Client: I want to understand the surface this minibinder covers on a bacterial HNH nuclease domain-containing protein.

The target is: MFTKLRDYLVSWLPLWLRPRYILEQRQRAGAWRRVRAEHLAKHPECEVCGRTNNLTVHHVFPVSLAPELELVESNLMTLCDTPCHFMFGHFFNYHCYNKNVRKLAALFRREMRNHRRCAQHHRTTTD

The starting binder is: QFFSSSSSKMSKRMKRTAEKKGKKIVKKYKEEGMSDEDFMKLMGKPFKALVKALEKEGPSEEEMLEVIVEAMVIIFRLYFKGVYQ

Predicted starting complex, target first:
Amino acid sequence: MFTKLRDYLVSWLPLWLRPRYILEQRQRAGAWRRVRAEHLAKHPECEVCGRTNNLTVHHVFPVSLAPELELVESNLMTLCDTPCHFMFGHFFNYHCYNKNVRKLAALFRREMRNHRRCAQHHRTTTD
Amino acid sequence: QFFSSSSSKMSKRMKRTAEKKGKKIVKKYKEEGMSDEDFMKLMGKPFKALVKALEKEGPSEEEMLEVIVEAMVIIFRLYFKGVYQ
Repeated sequence: MFTKLRDYLVSWLPLWLRPRYILEQRQRAGAWRRVRAEHLAKHPECEVCGRTNNLTVHHVFPVSLAPELELVESNLMTLCDTPCHFMFGHFFNYHCYNKNVRKLAALFRREMRNHRRCAQHHRTTTD
Repeated sequence: QFFSSSSSKMSKRMKRTAEKKGKKIVKKYKEEGMSDEDFMKLMGKPFKALVKALEKEGPSEEEMLEVIVEAMVIIFRLYFKGVYQ
């Protein structure tokens, strides 16, 4: 008994709160899944390149730095997973975040419009 | 004036060098069956080299973001030429 209690250090602190803690974790996961789905429904295109497939919802400020912003719509942006999420969201390193992602996305879209042929080439295979 | 002119010439030369290196990476990707993740990590190398070289010139944040965007356009084009075309 005594050794088992010490071996479960994480469960020791929340022993009388364990069902509540597990429920709170599941409720947070469910809330994120709903918010993510709603965001993709409202914003079904990558904000950088306009792709409509292979999409993810990127946290501008990561949850680890700003947990209070996890579900906030203004902290979310739709990005295609490859390449834009990796390039613009994380600067080619998933251990990094790009605080300027929205500014860079806007500048990128401007540059791609100025080079119409290149933007047209990657966005459409027009029939 | 001098600073502006020198920065422009170096940016163009460095962009061409980054593009050349990027094309070699695209060729490796097609021939060696590299993962998309590893491909994007390798495409980041010419980008990082360009940024590091420009830091020597002491650019403003705005100037830096413009160069970053130009580098990302180059990488983006090479990615789509190599992967989707």

Consultant: It is a largely hydrophobic patch, formed by the target's helical stretches around Pro83 to Phe88 and Lys103 to Met112, along with loop residues Phe91 and Phe92. The binder covers it with its third helix and part of its second. Every structure and binding outcome here comes from computation, not from experiment.

Client: What does Leu65Phe + Phe80Tyr do to the binder?

Consultant: Leu65 rests on the target's Asn100, Lys103 and Leu104, and Phe80 on Pro83 and His122. Predicted affinity decreases sharply, and no reliable bound arrangement emerges. Added bulk may be responsible, but the two mutations cannot be separated.

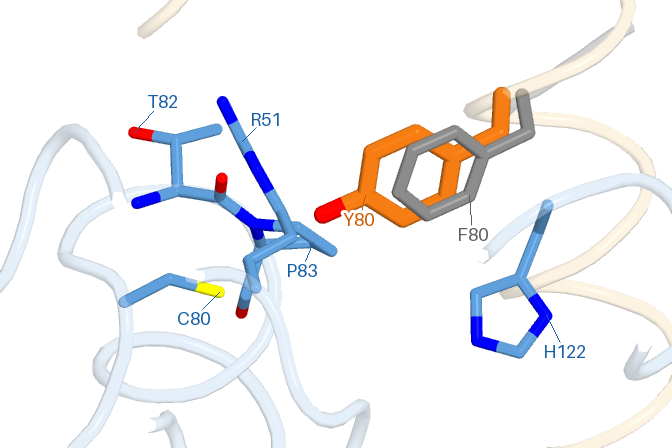
Phe80Tyr near target Arg51, Pro83 and His122, with the old side chain gray, the new one orange and target residues blue. The close-ups each come from a single predicted structure, whose polar contacts are dashed; only those that persist from model to model count as bonds in the text.

Client: How about Met72Leu + Phe76Val?

Consultant: Met72 lies against the target's Met87, Phe88 and Phe91, while Phe76 reaches Cys49, Pro83, Cys84, Phe108 and His122. This is expected to be a weaker binder, and its placement is uncertain. Both replacements have less reach, which could leave hydrophobic space unfilled.

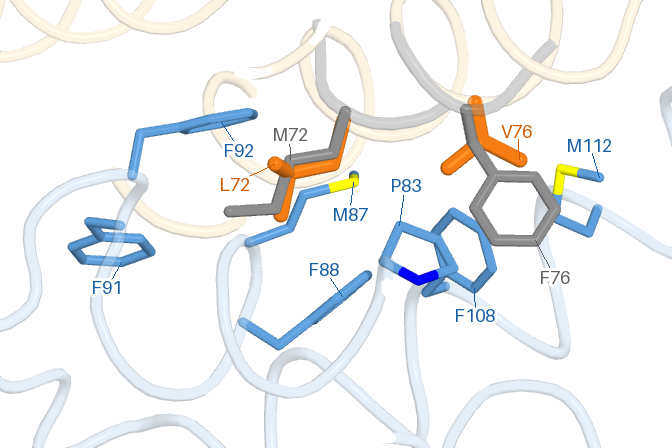
Phe76Val and Met72Leu among target Pro83, Met87, Phe88 and Phe108.

Client: And Val69Thr + Val73Leu + Ile75Val?

Consultant: All are in the third helix: Val69 touches target Leu104 and Leu107, Val73 touches Phe108 and Met112, and Ile75 touches Met87 and Phe92. Predicted affinity decreases steeply. With no trustworthy model of the complex, I cannot single out a cause.

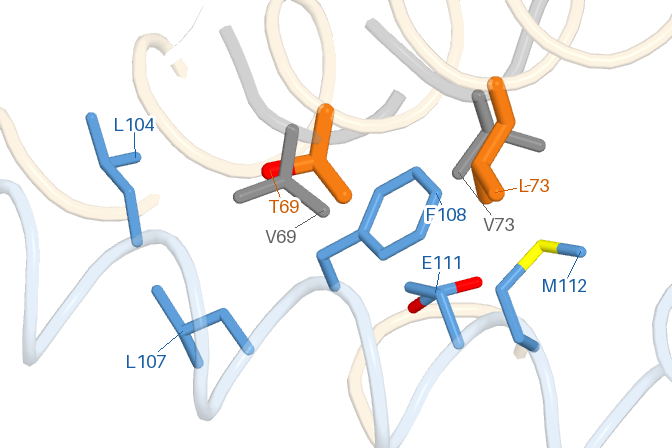
Val69Thr and Val73Leu beside target Leu104, Leu107, Phe108 and Met112.

Client: What about Phe76Arg alone?

Consultant: That replaces the ring nestled between target Cys49, Pro83 and Phe108. The variant is expected to be a much weaker binder and has no convincing docked position. Burying a charge in such nonpolar surroundings is probably costly.

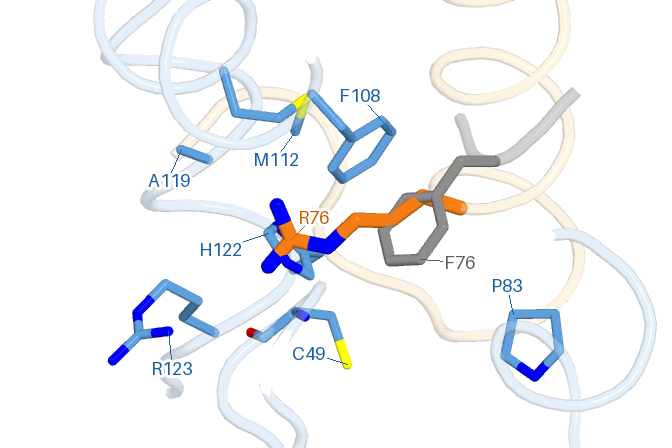
Phe76Arg near target Cys49, Pro83, Phe108 and Met112.

Client: And Met72Val alone?

Consultant: Methionine here extends to the target's Met87, Phe88 and Phe91. There is a large decrease in predicted affinity, and the binding geometry is unresolved. Valine is short and branches next to the backbone, so it likely fills the space poorly and suits the helix less. The starting design remains the current lead.

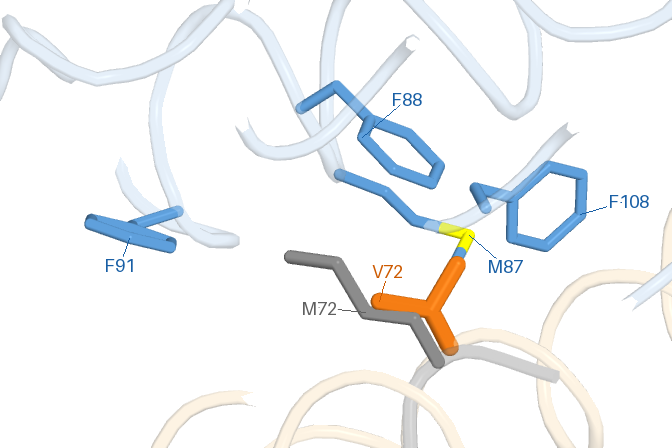
Met72Val facing target Met87, Phe88, Phe91 and Phe108.

Client: What happens with Phe76Tyr?

Consultant: This adds a hydroxyl to the ring that contacts target Cys49, Pro83, Cys84, Phe108 and His122. Predicted affinity increases, making this the current lead. Tyr76 keeps those partners, except that Met112 replaces His122. Binder Val73 gains target Glu111 and Phe80 gains Arg51, although Leu65 leaves Asn100 and Glu70 nears the like-charged Glu111. No hydrogen bond appears for the hydroxyl, so a better-seated ring is the more plausible explanation.

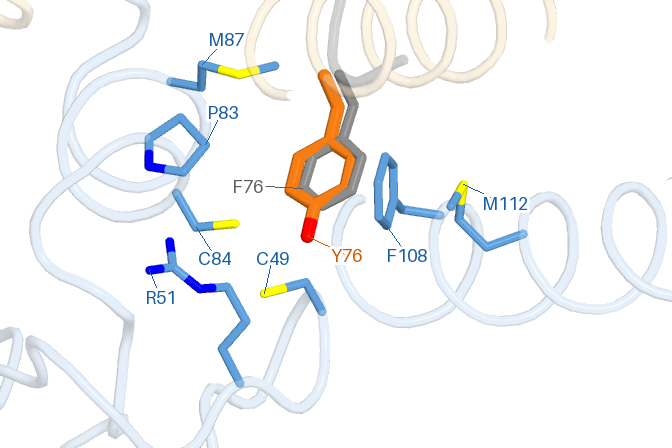
Phe76Tyr surrounded by target Cys49, Pro83, Cys84, Phe108 and Met112.

Client: Next is Phe2Gln + Thr17Glu + Lys21Leu.

Consultant: These lie in the binder's first helix, and none has a lasting contact with the target. The result is expected to be a weaker binder than the current lead. The new residues also stay clear, but the binder shifts, with Met43 meeting target Phe92 and Tyr76 hydrogen bonding to Arg51. Those contacts do not explain the loss.

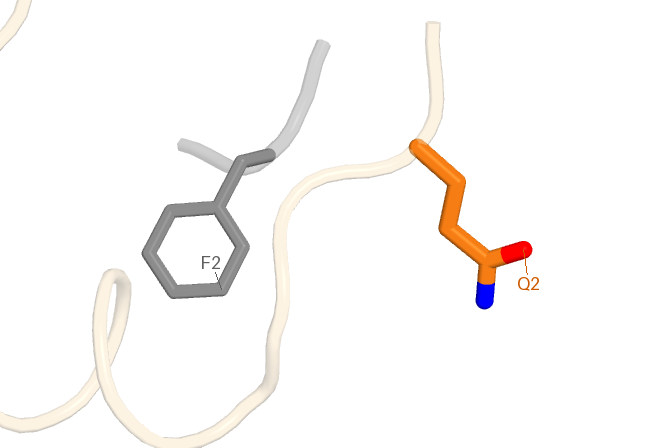
Phe2Gln, with no target residue near enough to show.

Client: What about Arg77Lys?

Consultant: In the current lead, Arg77 only grazes target His115. Predicted affinity is essentially unchanged, so the mutation is not kept. Lys77 hydrogen bonds to His115 and leans on Met112, and binder Met64 picks up target Leu5. Extra contacts evidently need not bring a gain, perhaps because water competes for hydrogen bonds at the rim.

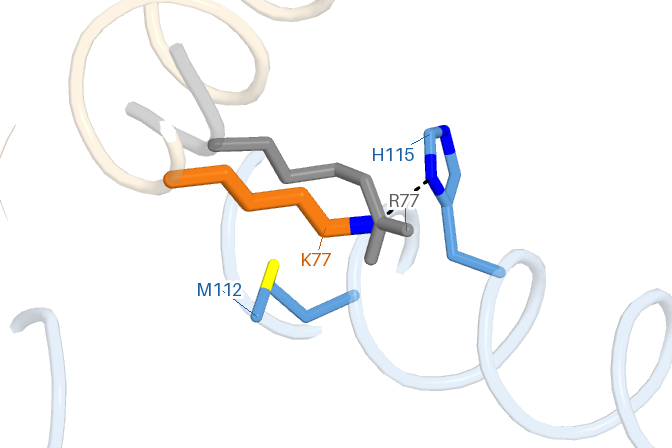
Arg77Lys next to target Met112 and His115.

Client: What does Met72Val do now that Tyr76 is present?

Consultant: Met72 still sits against target Met87, Phe88 and Phe91. Again the valine version is expected to be a far weaker binder. Val72 touches Met87, Phe88 and Phe108 but misses Phe91. Binder Leu65 loses Leu104 and Val73 loses Glu111, while Glu61 hydrogen bonds to target Asn100 and Glu66 forms a salt bridge with Arg110. These polar additions apparently cannot replace methionine's reach.

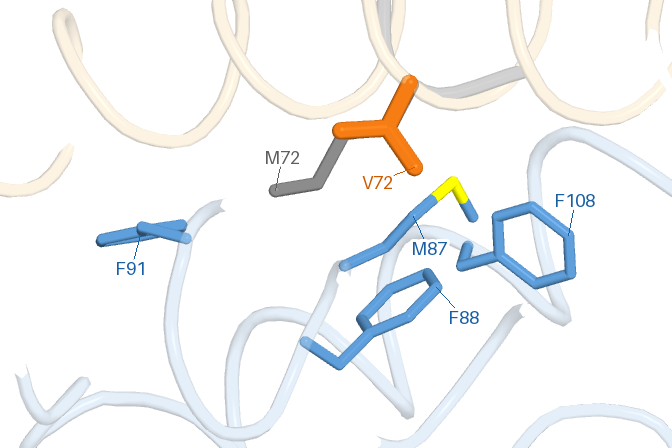
Met72Val amid target Met87, Phe88, Phe91 and Phe108.

Client: And Val73Asn?

Consultant: Val73 is tucked against the target's Phe108, Glu111 and Met112. With asparagine, predicted affinity decreases. Asn73 retains Phe108 and Glu111 but not Met112, and binder Arg77 gains a hydrogen bond to His115. A polar amide is probably a poor match for the neighboring phenylalanine ring.

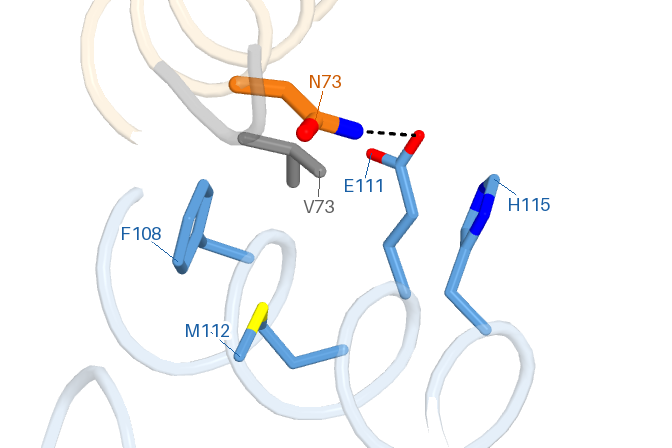
Val73Asn beside target Phe108, Glu111, Met112 and His115.

Client: How does Lys41Ala + Ile75Ala + Tyr76Phe fare?

Consultant: Lys41, in the second helix, lies on target Phe86. Ile75 covers Met87 and Phe92, and Tyr76 occupies the site by Cys49 and Phe108. Predicted affinity decreases heavily, leaving no dependable bound model. The round undoes the earlier gain at 76, and the alanines presumably strip away packing too, though each one's share is unknown.

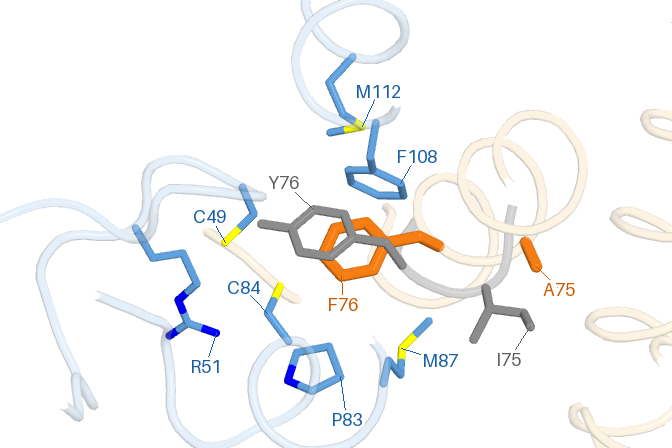
Tyr76Phe and Ile75Ala near target Cys49, Pro83, Met87 and Phe108.

Client: Consider Met40Gln + Glu61Ile + Met72Phe.

Consultant: Met40 spans target Pro83, Phe86, Met87 and Phe92. Glu61 just brushes Lys103, and Met72 sits by Met87, Phe88 and Phe91. This combination is expected to be a much weaker binder, and where it would sit is unclear. Glutamine brings polarity to a greasy patch, and a rigid ring at 72 may crowd the target's phenylalanines, but neither is tested alone.

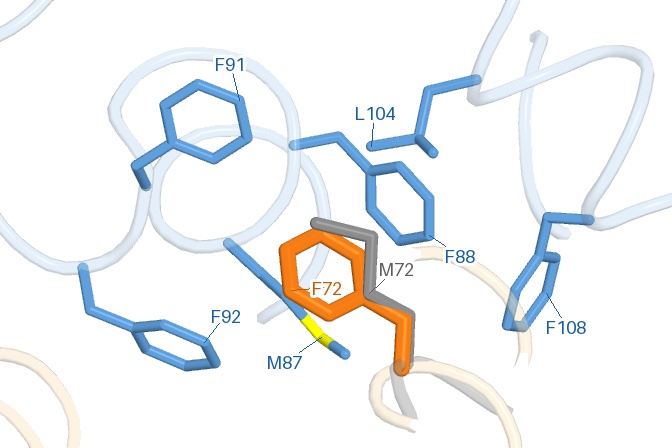
Met72Phe among target Met87, Phe88, Phe91, Phe92 and Phe108.

Client: What about Leu65Glu + Val73Thr?

Consultant: Leu65 contacts target Lys103 and Leu104, and Val73 contacts Phe108, Glu111 and Met112. Predicted affinity holds about level, so the current lead stays. The binder shifts, and Glu65 keeps its neighbors while forming a salt bridge with Lys103 and a hydrogen bond to target Tyr8. Thr73 loses Met112, as asparagine did. Either threonine's valine-like shape is tolerated, or a gain at 65 offsets a loss at 73.

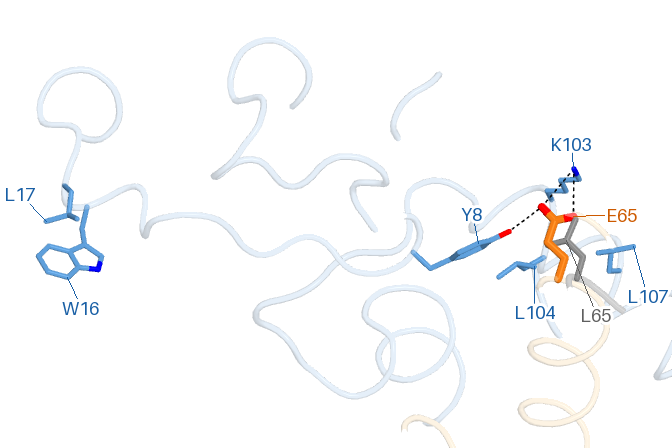
Leu65Glu near target Tyr8, Lys103 and Leu104.

Client: And Met40Leu + Gly82Ala?

Consultant: Met40 lies across target Pro83, Phe86, Met87 and Phe92, whereas Gly82 makes no persistent contact. The pair is expected to be a much stronger binder and becomes the current lead. Leu40 keeps Pro83, Phe86 and Met87 but gives up Phe92, and Ala82 stays off the target, so added contacts are not the explanation. Leucine may fit with less loss of flexibility, and alanine may steady the third helix. Either could account for the gain.

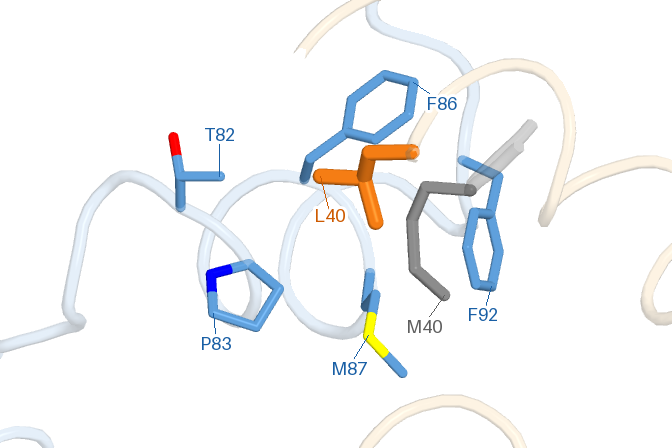
Met40Leu against target Pro83, Phe86, Met87 and Phe92.

Client: What follows from Glu19Ala + Ile75Val?

Consultant: Glu19, in the first helix, has no regular partner on the target, while Ile75 presses on Met87 and Phe92. Here predicted affinity decreases. Val75 keeps both partners and Ala19 has none, but the binder moves, bringing Leu65 to target Asn100 and Ile68 to Phe91. The smaller valine may pack less snugly, though an indirect effect from position 19 is possible.

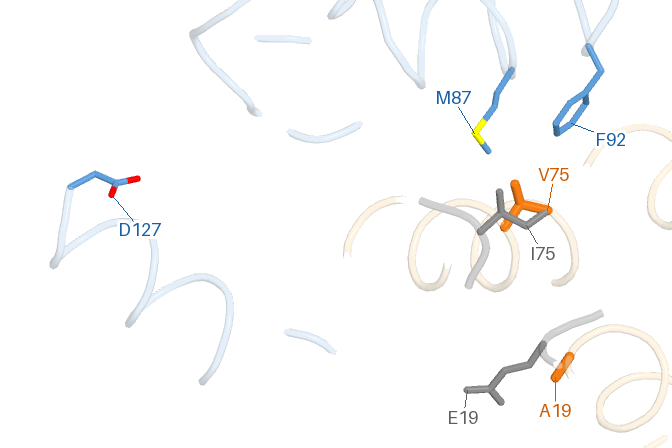
Ile75Val and Glu19Ala, shown with target Met87, Phe92 and Asp127.

Client: How about Tyr76Trp + Tyr84Lys?

Consultant: Tyr76 touches target Cys49, Pro83, Cys84, Phe108 and Met112. Tyr84, near the binder's end, rests on target Arg51 and hydrogen bonds to it. A weaker binder is expected. Trp76 loses Pro83 and Cys84, and Lys84 makes no stable contact. Tryptophan may be too large to seat fully, and lysine is an unlikely partner for arginine, so both could contribute.

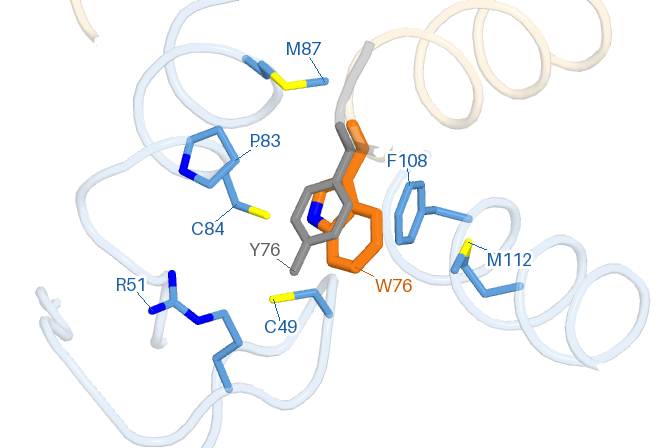
Tyr76Trp near target Cys49, Pro83, Cys84, Phe108 and Met112.

Client: And Lys48Arg + Val69Ala + Arg77Gln?

Consultant: Lys48, in the second helix, has no consistent target contact. Val69 meets Leu104 and Leu107, and Arg77 now hydrogen bonds to His115. Predicted affinity increases, and this becomes the current lead. Arg48 skims target Phe92, Ala69 keeps only Leu107, and Gln77 lightly touches Met112 and His115. The binder shifts: Glu61 hydrogen bonds to Asn100, Glu66 meets Leu107, and Leu65 trades Leu104 for Asn100. A smaller, helix-favoring residue at 69 may let the helix settle differently, but the credit belongs to the group.

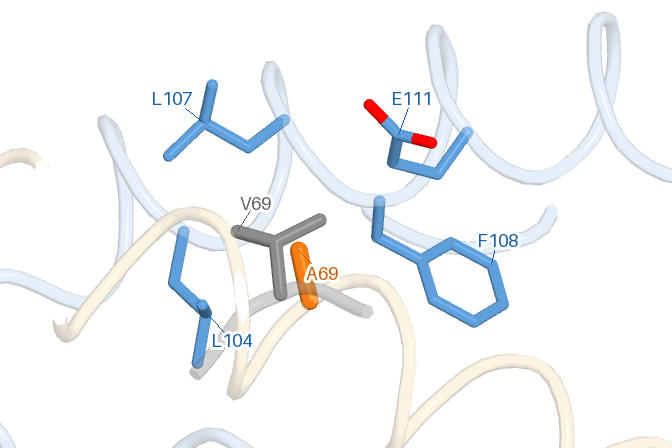
Val69Ala beside target Leu104, Leu107, Phe108 and Glu111.

Client: Which design comes out best overall?

Consultant: That one, which carries Met40Leu + Lys48Arg + Val69Ala + Phe76Tyr + Arg77Gln + Gly82Ala. It is expected to be a far stronger binder than the start, and its interface is modelled with confidence.

Its sequence is: QFFSSSSSKMSKRMKRTAEKKGKKIVKKYKEEGMSDEDFLKLMGKPFRALVKALEKEGPSEEEMLEVIAEAMVIIYQLYFKAVYQ

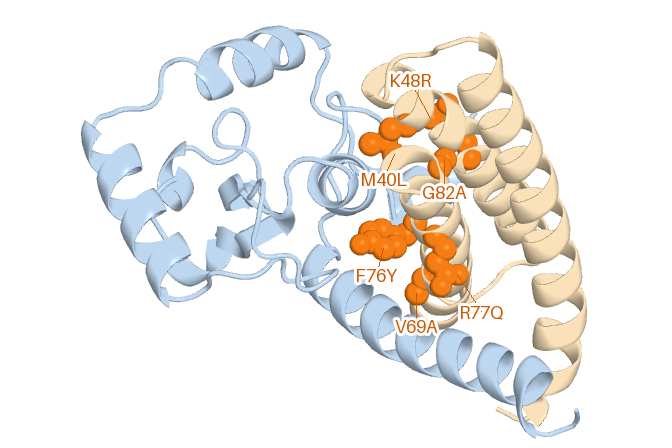
The whole final complex, with the target pale blue, the binder pale orange and side chains that differ from the start as orange spheres.

Client: So what does this target want from a binder?

Consultant: The predictions favor a closely fitted hydrophobic center. Binder position 72 does best with long, flexible methionine against target Met87, Phe88, Phe91, Phe92 and Phe108. Position 76 prefers tyrosine between Cys49, Pro83, Cys84, Phe108 and Met112. Around them, the favored design has leucine at 40 and isoleucine at 75 on Met87, valine at 73 on Phe108 and Met112, and alanine at 69 on Leu107. Binder Phe47, Ile68 and Tyr79 add packing, though they are never varied.

Polar residues suit the rim, where binder Glu61 meets Asn100 and Glu62 pairs with Lys103, but new polar contacts alone do not promise higher predicted affinity. The predictions most clearly argue against valine at 72, arginine at 76 and asparagine at 73. From combined mutations, they also caution against shrinking 75, putting a polar residue at 40, or enlarging 72 and 76 to phenylalanine and tryptophan respectively.